# Designing a minibinder against a DUF309 protein

The target was a DUF309 domain-containing protein from Exiguobacterium.

Target sequence: MTPFIHYTLLFECHADYFECHEVLEEAWQADGRRHHGYAALIQYAVIHYHLRRDNLIGAKKSLRLLRRKIDIASPYLHELGLDVDSFVAQLDEWPLHTKLPLQQDVRDTVESLKPTFPSTDLSFEQLVHKHLHRDRSEVITERELALLERQRTRNSASPY

Starting binder sequence: MTNDERMVKAFVRVVKKQTGVTLPEEKARILVERVFESSPSFSLYLPNDDSSDYSDDDFERLMFLVFAYSGLSKEELEEALQ

Here is the predicted structure of the unmutated complex.
């Protein structure tokens, strides 16, 4: 299962926007942060995450960042199987859509996988607030440590 | 003070602690925005101005991650002051 198909299943089957972001963040880092389609879809998941939590300021800032990416991301999104014209039009429609606009062959693949995609044990309330158990200072500390560890590894041939 | 203003001030403090360079807030804002544009995952942690749970220490810790991600050296920061 490709990262984009996995993202789409999480997005449409669970509305688990935090996990959507995690799946593509991992793929984006593994690609050397060069995939502008992944970057755009990470940003899109973040918009949905903020909206569900009534963080309109965070959602608006995230939407502005996504709109700045659209032109450079468009060929990458098209290659992934997104219907880019529909996607861009949907950014101006409220409420934001809970299904991705996919090219037909990719839509068929997603629909064929949905019956066997694992269900979530998380309630709607747990999905909406998933980051609250991880997004306080403790979550920031864990990401801080992970970034410091990556930096230390990158500098292993140098004393600092 | 808005959360954006708190983030920029926190970034200035982090850069001062880490490099000794004192950035004007205008320059710090540009640099922070550039990191947020290049790494969309940082936007996940944007608090709402109406219900911020973040302390000033939390903003400094977030801005430490932003600074580390930027890879900016002291020399590059000093050039930014030009």
């Amino acid at each position: 299962m490709t990262p984009f198909i996995h993202y789409t299943l999480l997005f449409e089957c669970h509305a688990d926007y935090f996990e959507c972001h995690e799946v593509l963040e991992e793929a984006w880092q593994a690609d050397g942060r060069r995939h502008h389609g992944y970057a755009a879809l990470i940003q899109y998941a973040v918009i949905h995450y903020h909206l569900r939590r009534d963080n309109l300021i965070g959602a608006k800032k995230s939407l502005r960042l996504l709109r700045r990416k659209i032109d450079i991301a468009s060929p990458y999104l098209h290659e992934l199987g997104l219907d880019v014209d529909s996607f861009v039009a949907q950014l101006d429609e409220w409420p934001l859509h809970t299904k991705l606009p996919l090219q037909q062959d990719v839509r068929d693949t997603v629909e064929s996988l949905k019956p066997t995609f694992p269900s979530t044990d998380l309630s709607f309330e747990q999905l909406v607030h998933k980051h609250l158990h991880r997004d306080r200072s403790e979550v920031i500390t864990e990401r801080e440590l992970a970034l410091l560890e990556r930096q230390r590894t990158r500098n292993s041939a140098s004393p600092y | 003070m808005t959360n954006d203003e708190r983030m920029v001030k926190a970034f200035v403090r982090v850069v001062k602690k880490q490099t000794g360079v004192t950035l004007p807030e205008e320059k710090a804002r540009i640099l922070v925005e550039r990191v947020f544009e290049s790494s969309p995952s940082f936007s996940l942690y944007l608090p709402n101005d109406d219900s911020s749970d973040y302390s000033d220490d939390d903003f400094e810790r977030l801005m430490f991650l932003v600074f580390a991600y930027s890879g900016l050296s002291k020399e590059e920061l000093e050039e930014a002051l030009q």

All structures and effects on binding described here came from prediction, and none was measured.

## Binder helix 3 and the loop that follows it

Model output for the first mutant, L46->F, indicated improved binding to the target. In the binder's loop after helix 3, L46 had rested against target G58 and K61, with a backbone hydrogen bond to target N55. Phenylalanine kept these contacts and also reached target L65. Glycine leaves room on a helix surface, and the larger ring probably filled it better. Although binder Y45 lost its hydrogen bond to target R143 and some packing elsewhere loosened, this mutant became the parent sequence.

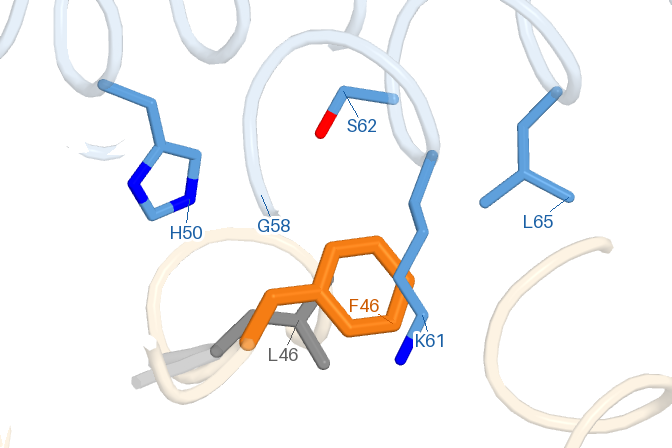
L46->F near target G58, K61 and L65, with the old side chain in gray, the new one in orange and target residues in blue. Each close-up shows one of several predicted models, with close polar atoms joined by dashes; a bond that most other predictions lack is treated as absent in the text.

D49->G was predicted to be neutral for binding. Further along the same loop, D49 had leaned on target I57, which glycine only grazed. That contact apparently contributed little, and the parent sequence was retained.

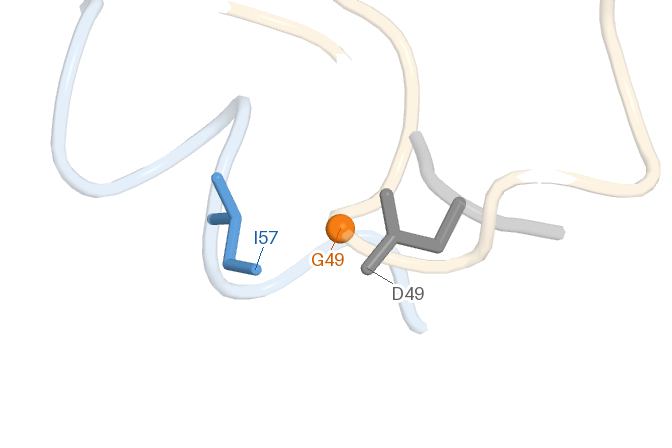
D49->G beside target I57.

Relative to the parent sequence, P40->S greatly weakened the predicted association. At the start of binder helix 3, P40 had nestled among target W28, A39, I42, Q43 and K69. The serine mutant could not be placed reliably, so its contacts were unknown. Proline offers a rigid nonpolar ring and suits the first turn of a helix, and a small polar residue plausibly gave up both advantages.

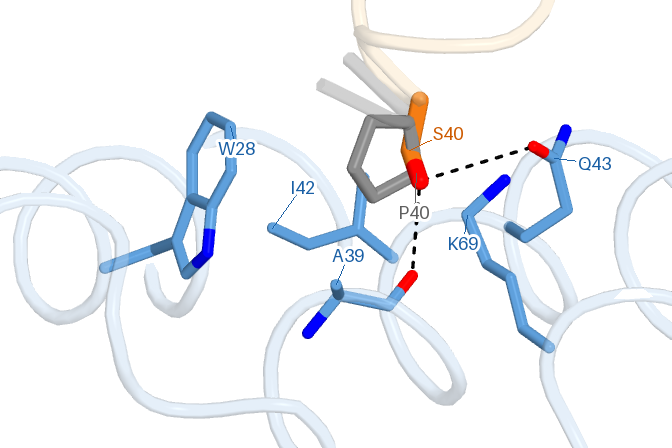
P40->S with target W28, A39, I42, Q43 and K69.

The S41->Y mutant seemed, in the model, to bind less strongly than the parent sequence. Serine in helix 3 had formed a hydrogen bond with target E25. Tyrosine lay against target H21 instead, and the binder shifted on the target, suggesting that the ring was too bulky for this polar site.

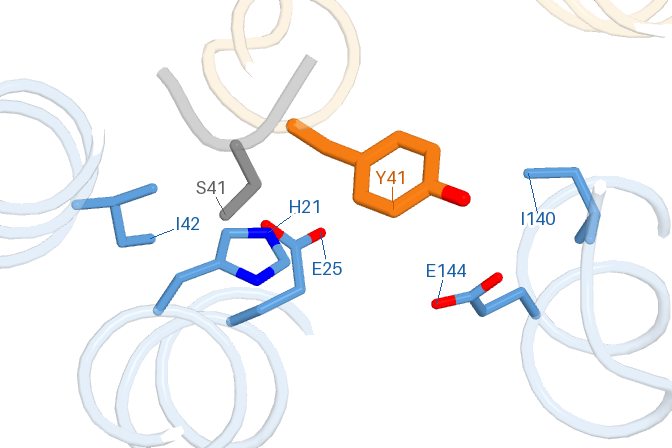
S41->Y with target H21, E25 and I42.

## Binder helices 1, 2 and 4, and the central segment

As a variant of the parent sequence, Q18->L was predicted to be an equally effective binder. Neither side chain at this helix 1 position made lasting contact with the target, which probably explained the indifference. The replacement was not kept.

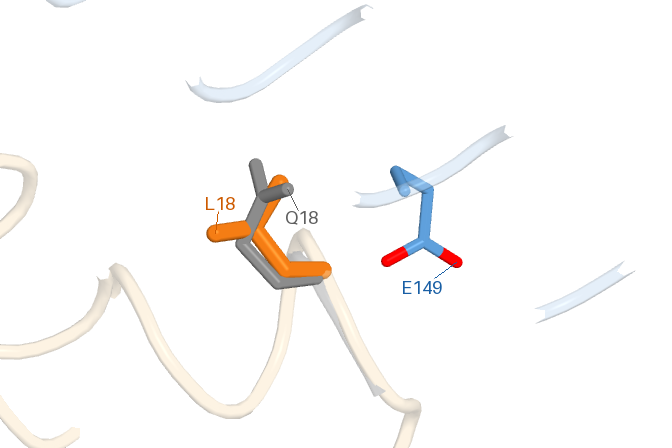
Q18->L and target E149, with the old binder laid onto the new pose.

For E37->P, F46->Y and L62->T together, model output pointed to severely impaired binding. E37 in binder helix 2 had touched target L65, formed a salt bridge with R68 and made a backbone hydrogen bond to K69. Binder F46 had covered the patch around target G58, while L62 in helix 4 had only brushed target I140. No trustworthy arrangement emerged for the mutant. Proline removed a charge and may have distorted the helix, but the blame could not be assigned to any one replacement.

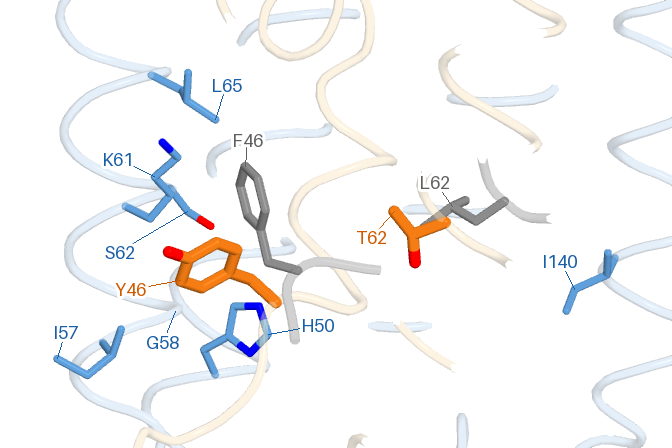
F46->Y and L62->T with target G58, K61, L65 and I140.

The combination of Y45->Q, F46->M and V66->A was computed to be unfavorable for binding. In helix 3, Y45 had lightly touched target V139 and I140, whereas glutamine formed a hydrogen bond with target H131. Methionine at binder position 46 kept the contacts with target N55, G58 and K61 but did not reach L65. Position 66, in helix 4, had no persistent target contact in either form. Losing the aromatic rings was a plausible cause, though the replacements were not separated.

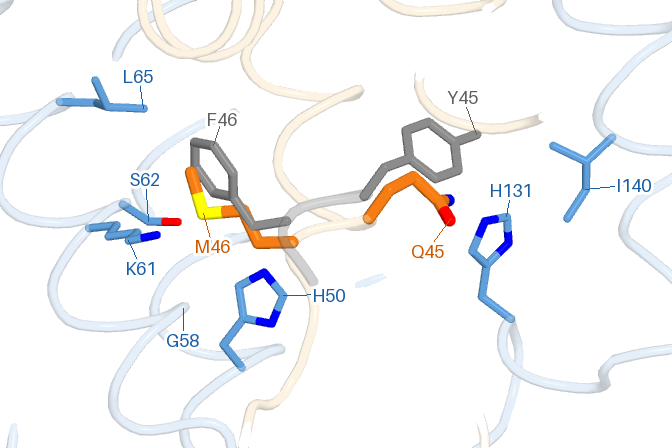
F46->M and Y45->Q with target G58, K61, L65, H131 and I140.

Compared with the parent sequence, S39->G, R61->Y and A68->M together weakened the modelled association. Position 39, just before helix 3, only skimmed target W28 before and after. In binder helix 4, R61 had made a hydrogen bond to target T141 and a salt bridge with E144. Tyrosine lay against target I140 and hydrogen-bonded to E144, but could not pair with its charge. At binder position 68, contact moved from target L147 to L148. The lost salt bridge was one possible explanation.

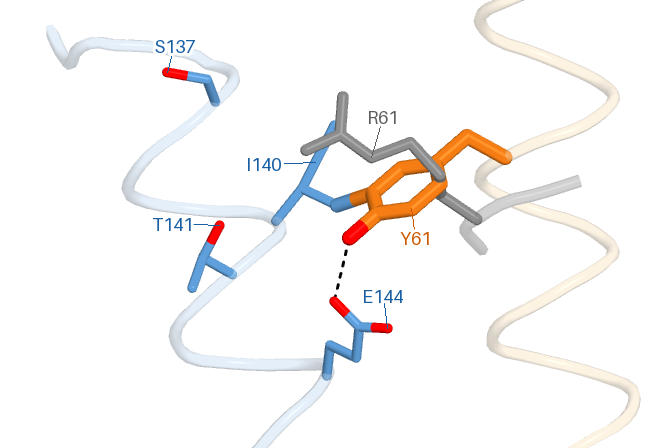
R61->Y with target S137, I140, T141 and E144.

It seemed from the prediction that F64->W bound about as strongly as the parent sequence. F64 in helix 4 had made only glancing contact with target E144, and tryptophan reached target R152. Elsewhere, binder Y45 settled against target V139, while binder N48 lost its hydrogen bond to the backbone of target D54. Gains and losses may have cancelled, and the parent sequence stayed unchanged.

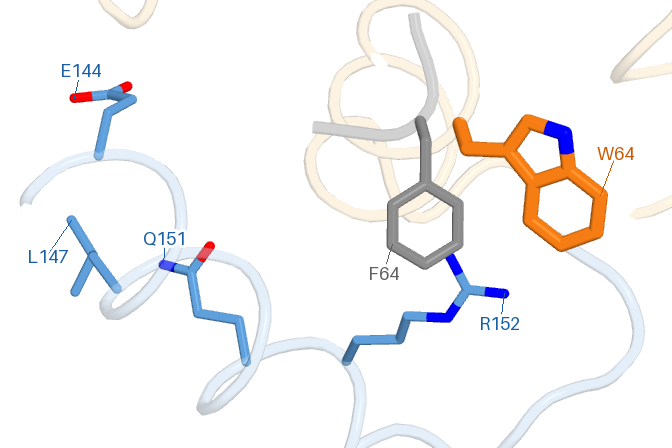
F64->W with target E144, L147, Q151 and R152.

## Binder position 45 and its surroundings

As a variant of the parent sequence, the mutant with V32->S, Y45->F and D58->E was predicted to be a stronger binder. Position 32 in helix 2 stayed clear of the target, and position 58 in helix 4 remained marginal, near target S137 and now H133. The clearest change was at binder position 45, where phenylalanine sat firmly against target R136, V139 and I140. Binder S39 also gained a hydrogen bond to target R33, while binder Y69 lost contact with that arginine. This mutant alone could not apportion the credit, and all three replacements entered the parent sequence.

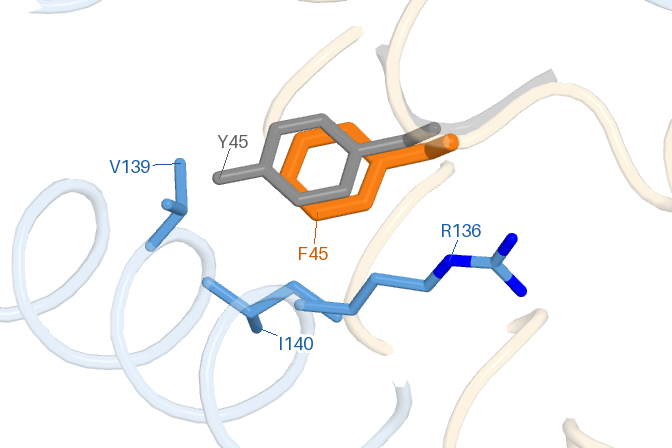
Y45->F with target R136, V139 and I140.

Model output for the reversal F45->Y showed impaired binding. The ring left target R136, V139 and I140 for H131, and new hydrogen bonds from binder S38 and Y54 did not make up the difference. This mutant isolated position 45 and supported a real contribution from phenylalanine. The nonpolar surface of the valine and isoleucine probably suited a ring with no hydroxyl to accommodate.

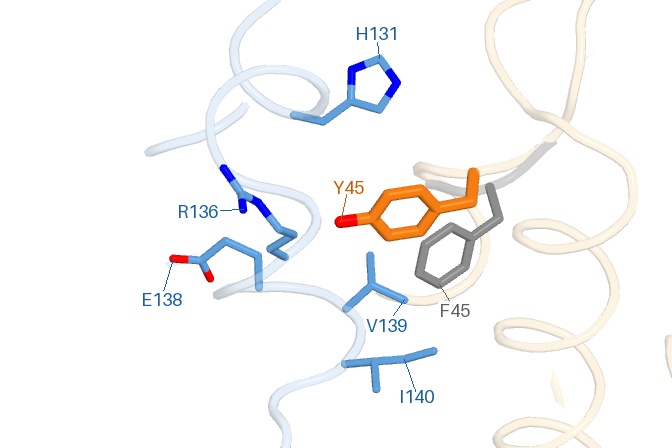
F45->Y with target H131, R136, V139 and I140.

Together, S41->E, F45->Y and F46->E were predicted to be highly unfavorable for binding. Binder S41 had hydrogen-bonded to target E25 and R143. Glutamate there formed a salt bridge with target R33, but also put a negative charge against E25. Tyrosine at position 45 made only faint contacts. Binder E46 paired with target K61 and lost L65, while binder D4 in helix 1 lost its own salt bridge to K61. The new ion pairs apparently could not offset repulsion and poorer packing, although each replacement's share was unknown.

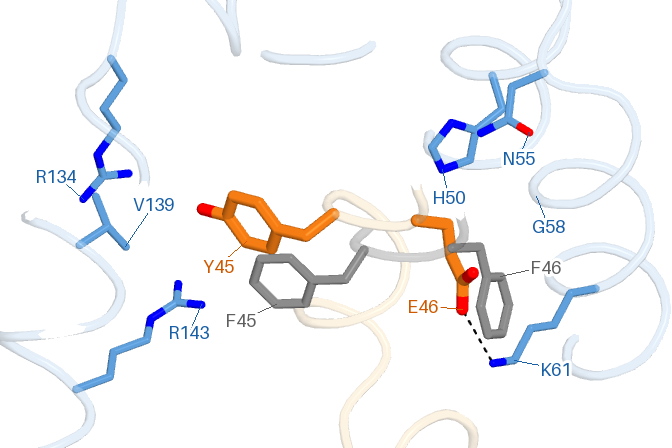
F46->E and F45->Y with target N55, G58, K61, V139 and R143.

Relative to the parent sequence, F36->T weakened the computed association. F36 in helix 2 had only brushed target Q43 and L65, and threonine actually made fuller contact with L65. The contacts therefore did not explain the result. The ring may have supported the binder's own fold.

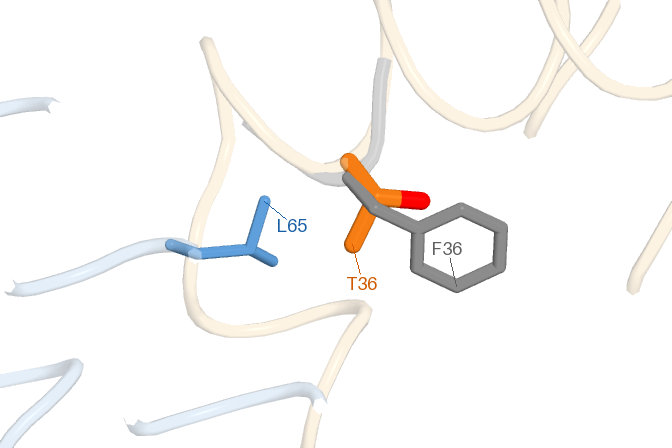
F36->T beside target L65.

The F45->V mutant appeared in the model to bind less strongly than the parent sequence. Valine still met target R136 and V139 but fell short of I140, and new contacts from binder S38 and Y69 did not compensate. Being nonpolar was apparently not enough here, and the size or flat shape of phenylalanine seemed to matter too.

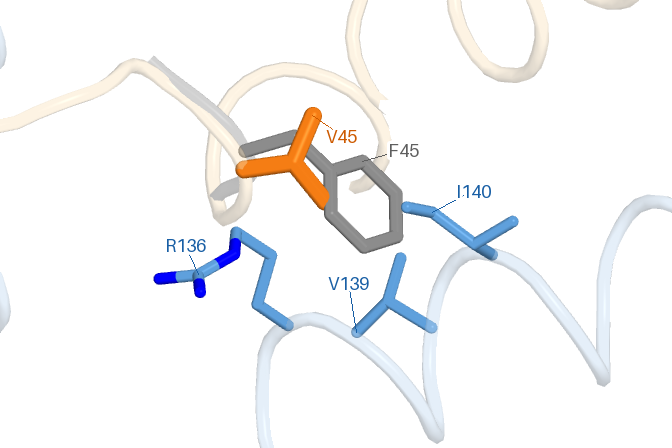
F45->V with target R136, V139 and I140.

As a variant of the parent sequence, D49->E was expected to bind equally well. Both acidic side chains rested against target I57, and binder P47 gained a backbone hydrogen bond to target N55. As with glycine earlier, this loop position seemed tolerant. D49 was retained.

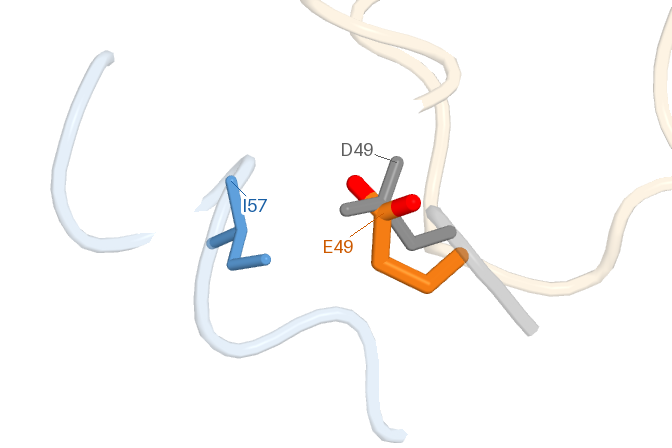
D49->E beside target I57.

For F45->D, F46->A and D53->N combined, model output indicated greatly impaired binding. The replacements removed the rings lying against target V139 and G58, along with the charge that had paired binder loop residue D53 with target R136. The mutant could not be positioned with any certainty. Stripping both nonpolar patches was a likely cause, but the lost salt bridge may also have counted.

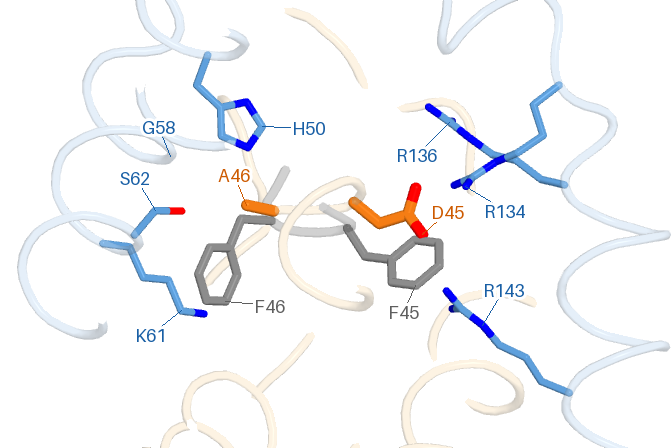
F46->A and F45->D with target G58, K61, R136 and R143.

## Binder helices 3 and 4

The set L44->W, R61->Q and F64->W was predicted to be unfavorable for binding. L44 in helix 3 had occupied a pocket lined by target F18, H21 and Y49, and tryptophan additionally touched Y17, V46 and H131. In helix 4, however, Q61 lost the salt bridge to target E144 and most of the contact with I140, while W64 drew back from target L147. Wider contact in the pocket did not rescue the mutant, though the tryptophan at position 44 was never judged alone.

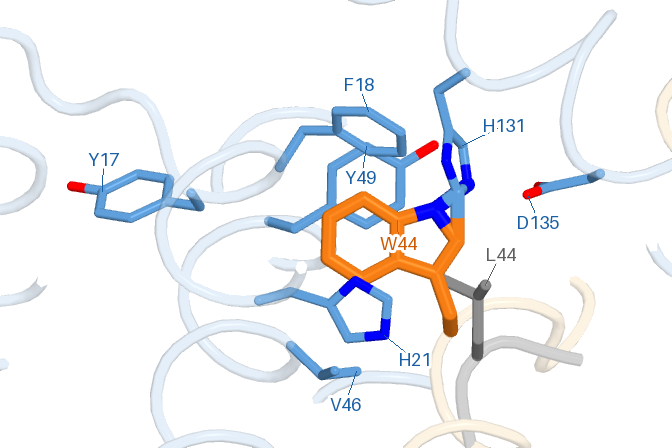
L44->W with target Y17, F18, H21, V46, Y49 and H131.

Relative to the parent sequence, Y69->E strengthened the predicted association. Y69 in helix 4 had scarcely reached target R143. Glutamate formed salt bridges with target R33, R143 and R150, placing a negative charge within a cluster of arginines. This probably outweighed the costs elsewhere: binder S39 lost its hydrogen bond to target R33, binder F45 eased off target I140, and binder R34 approached the similarly charged target R68. The replacement was kept.

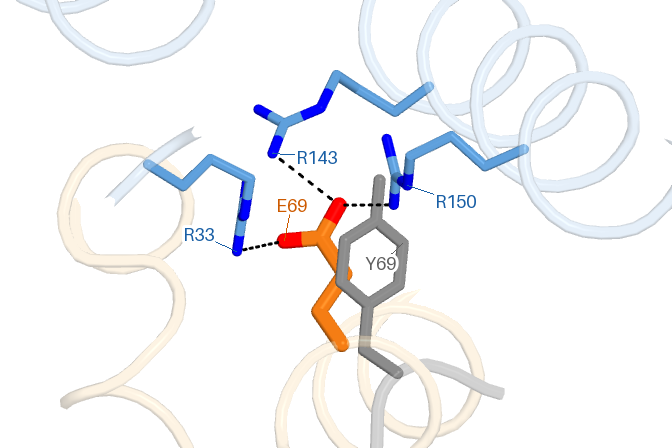
Y69->E with target R33, R143 and R150.

## The interface as a whole

The best design overall carried V32->S, Y45->F, L46->F, D58->E and Y69->E. It was predicted to bind far better than the starting design, with a confidently modelled interface.

Final binder sequence: MTNDERMVKAFVRVVKKQTGVTLPEEKARILSERVFESSPSFSLFFPNDDSSDYSDDEFERLMFLVFAESGLSKEELEEALQ

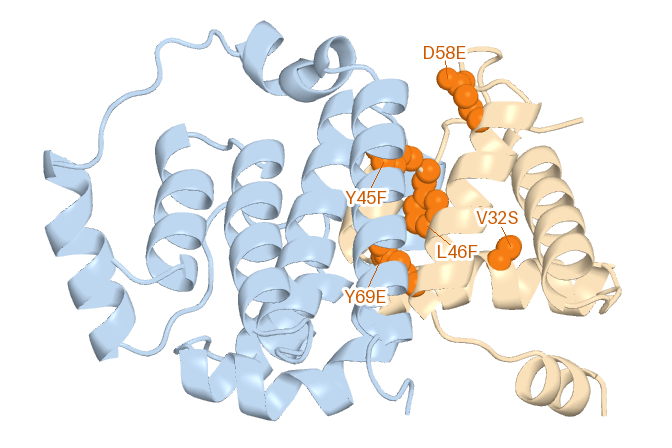
The final complex, with the target in pale blue, the binder in pale orange and the side chains that differ from the start as orange spheres.

The predictions favored a largely nonpolar center built on binder helix 3 and the following loop. Proline suited position 40, against target W28, A39 and I42. Phenylalanine suited both position 45, against target R136 and V139, and position 46, over target G58, K61 and L65. Binder L44 filled the pocket at target F18, H21, V46 and Y49, although no single replacement tested it. A small hydrogen-bond donor fitted position 41 beside target E25, and F36 was worth keeping for reasons the contacts left unclear.

Around this center, the predictions favored complementary charges, most clearly glutamate at binder position 69 among target R33, R143 and R150. Binder R61 paired with target E144, and binder D4, E33, E37 and D53 paired with target K61, R64, R68 and R136, respectively, but none of these was tested in isolation. Binder positions 18, 49 and 64 tolerated the single replacements tried.

The predictions argued against serine at binder position 40, a bulky ring at 41, threonine at 36, and tyrosine or valine at 45. With less certainty, because the evidence came from combined replacements, they also argued against an acid beside target E25, against removing the charge of binder R61, and against trading either central phenylalanine for a small or charged side chain.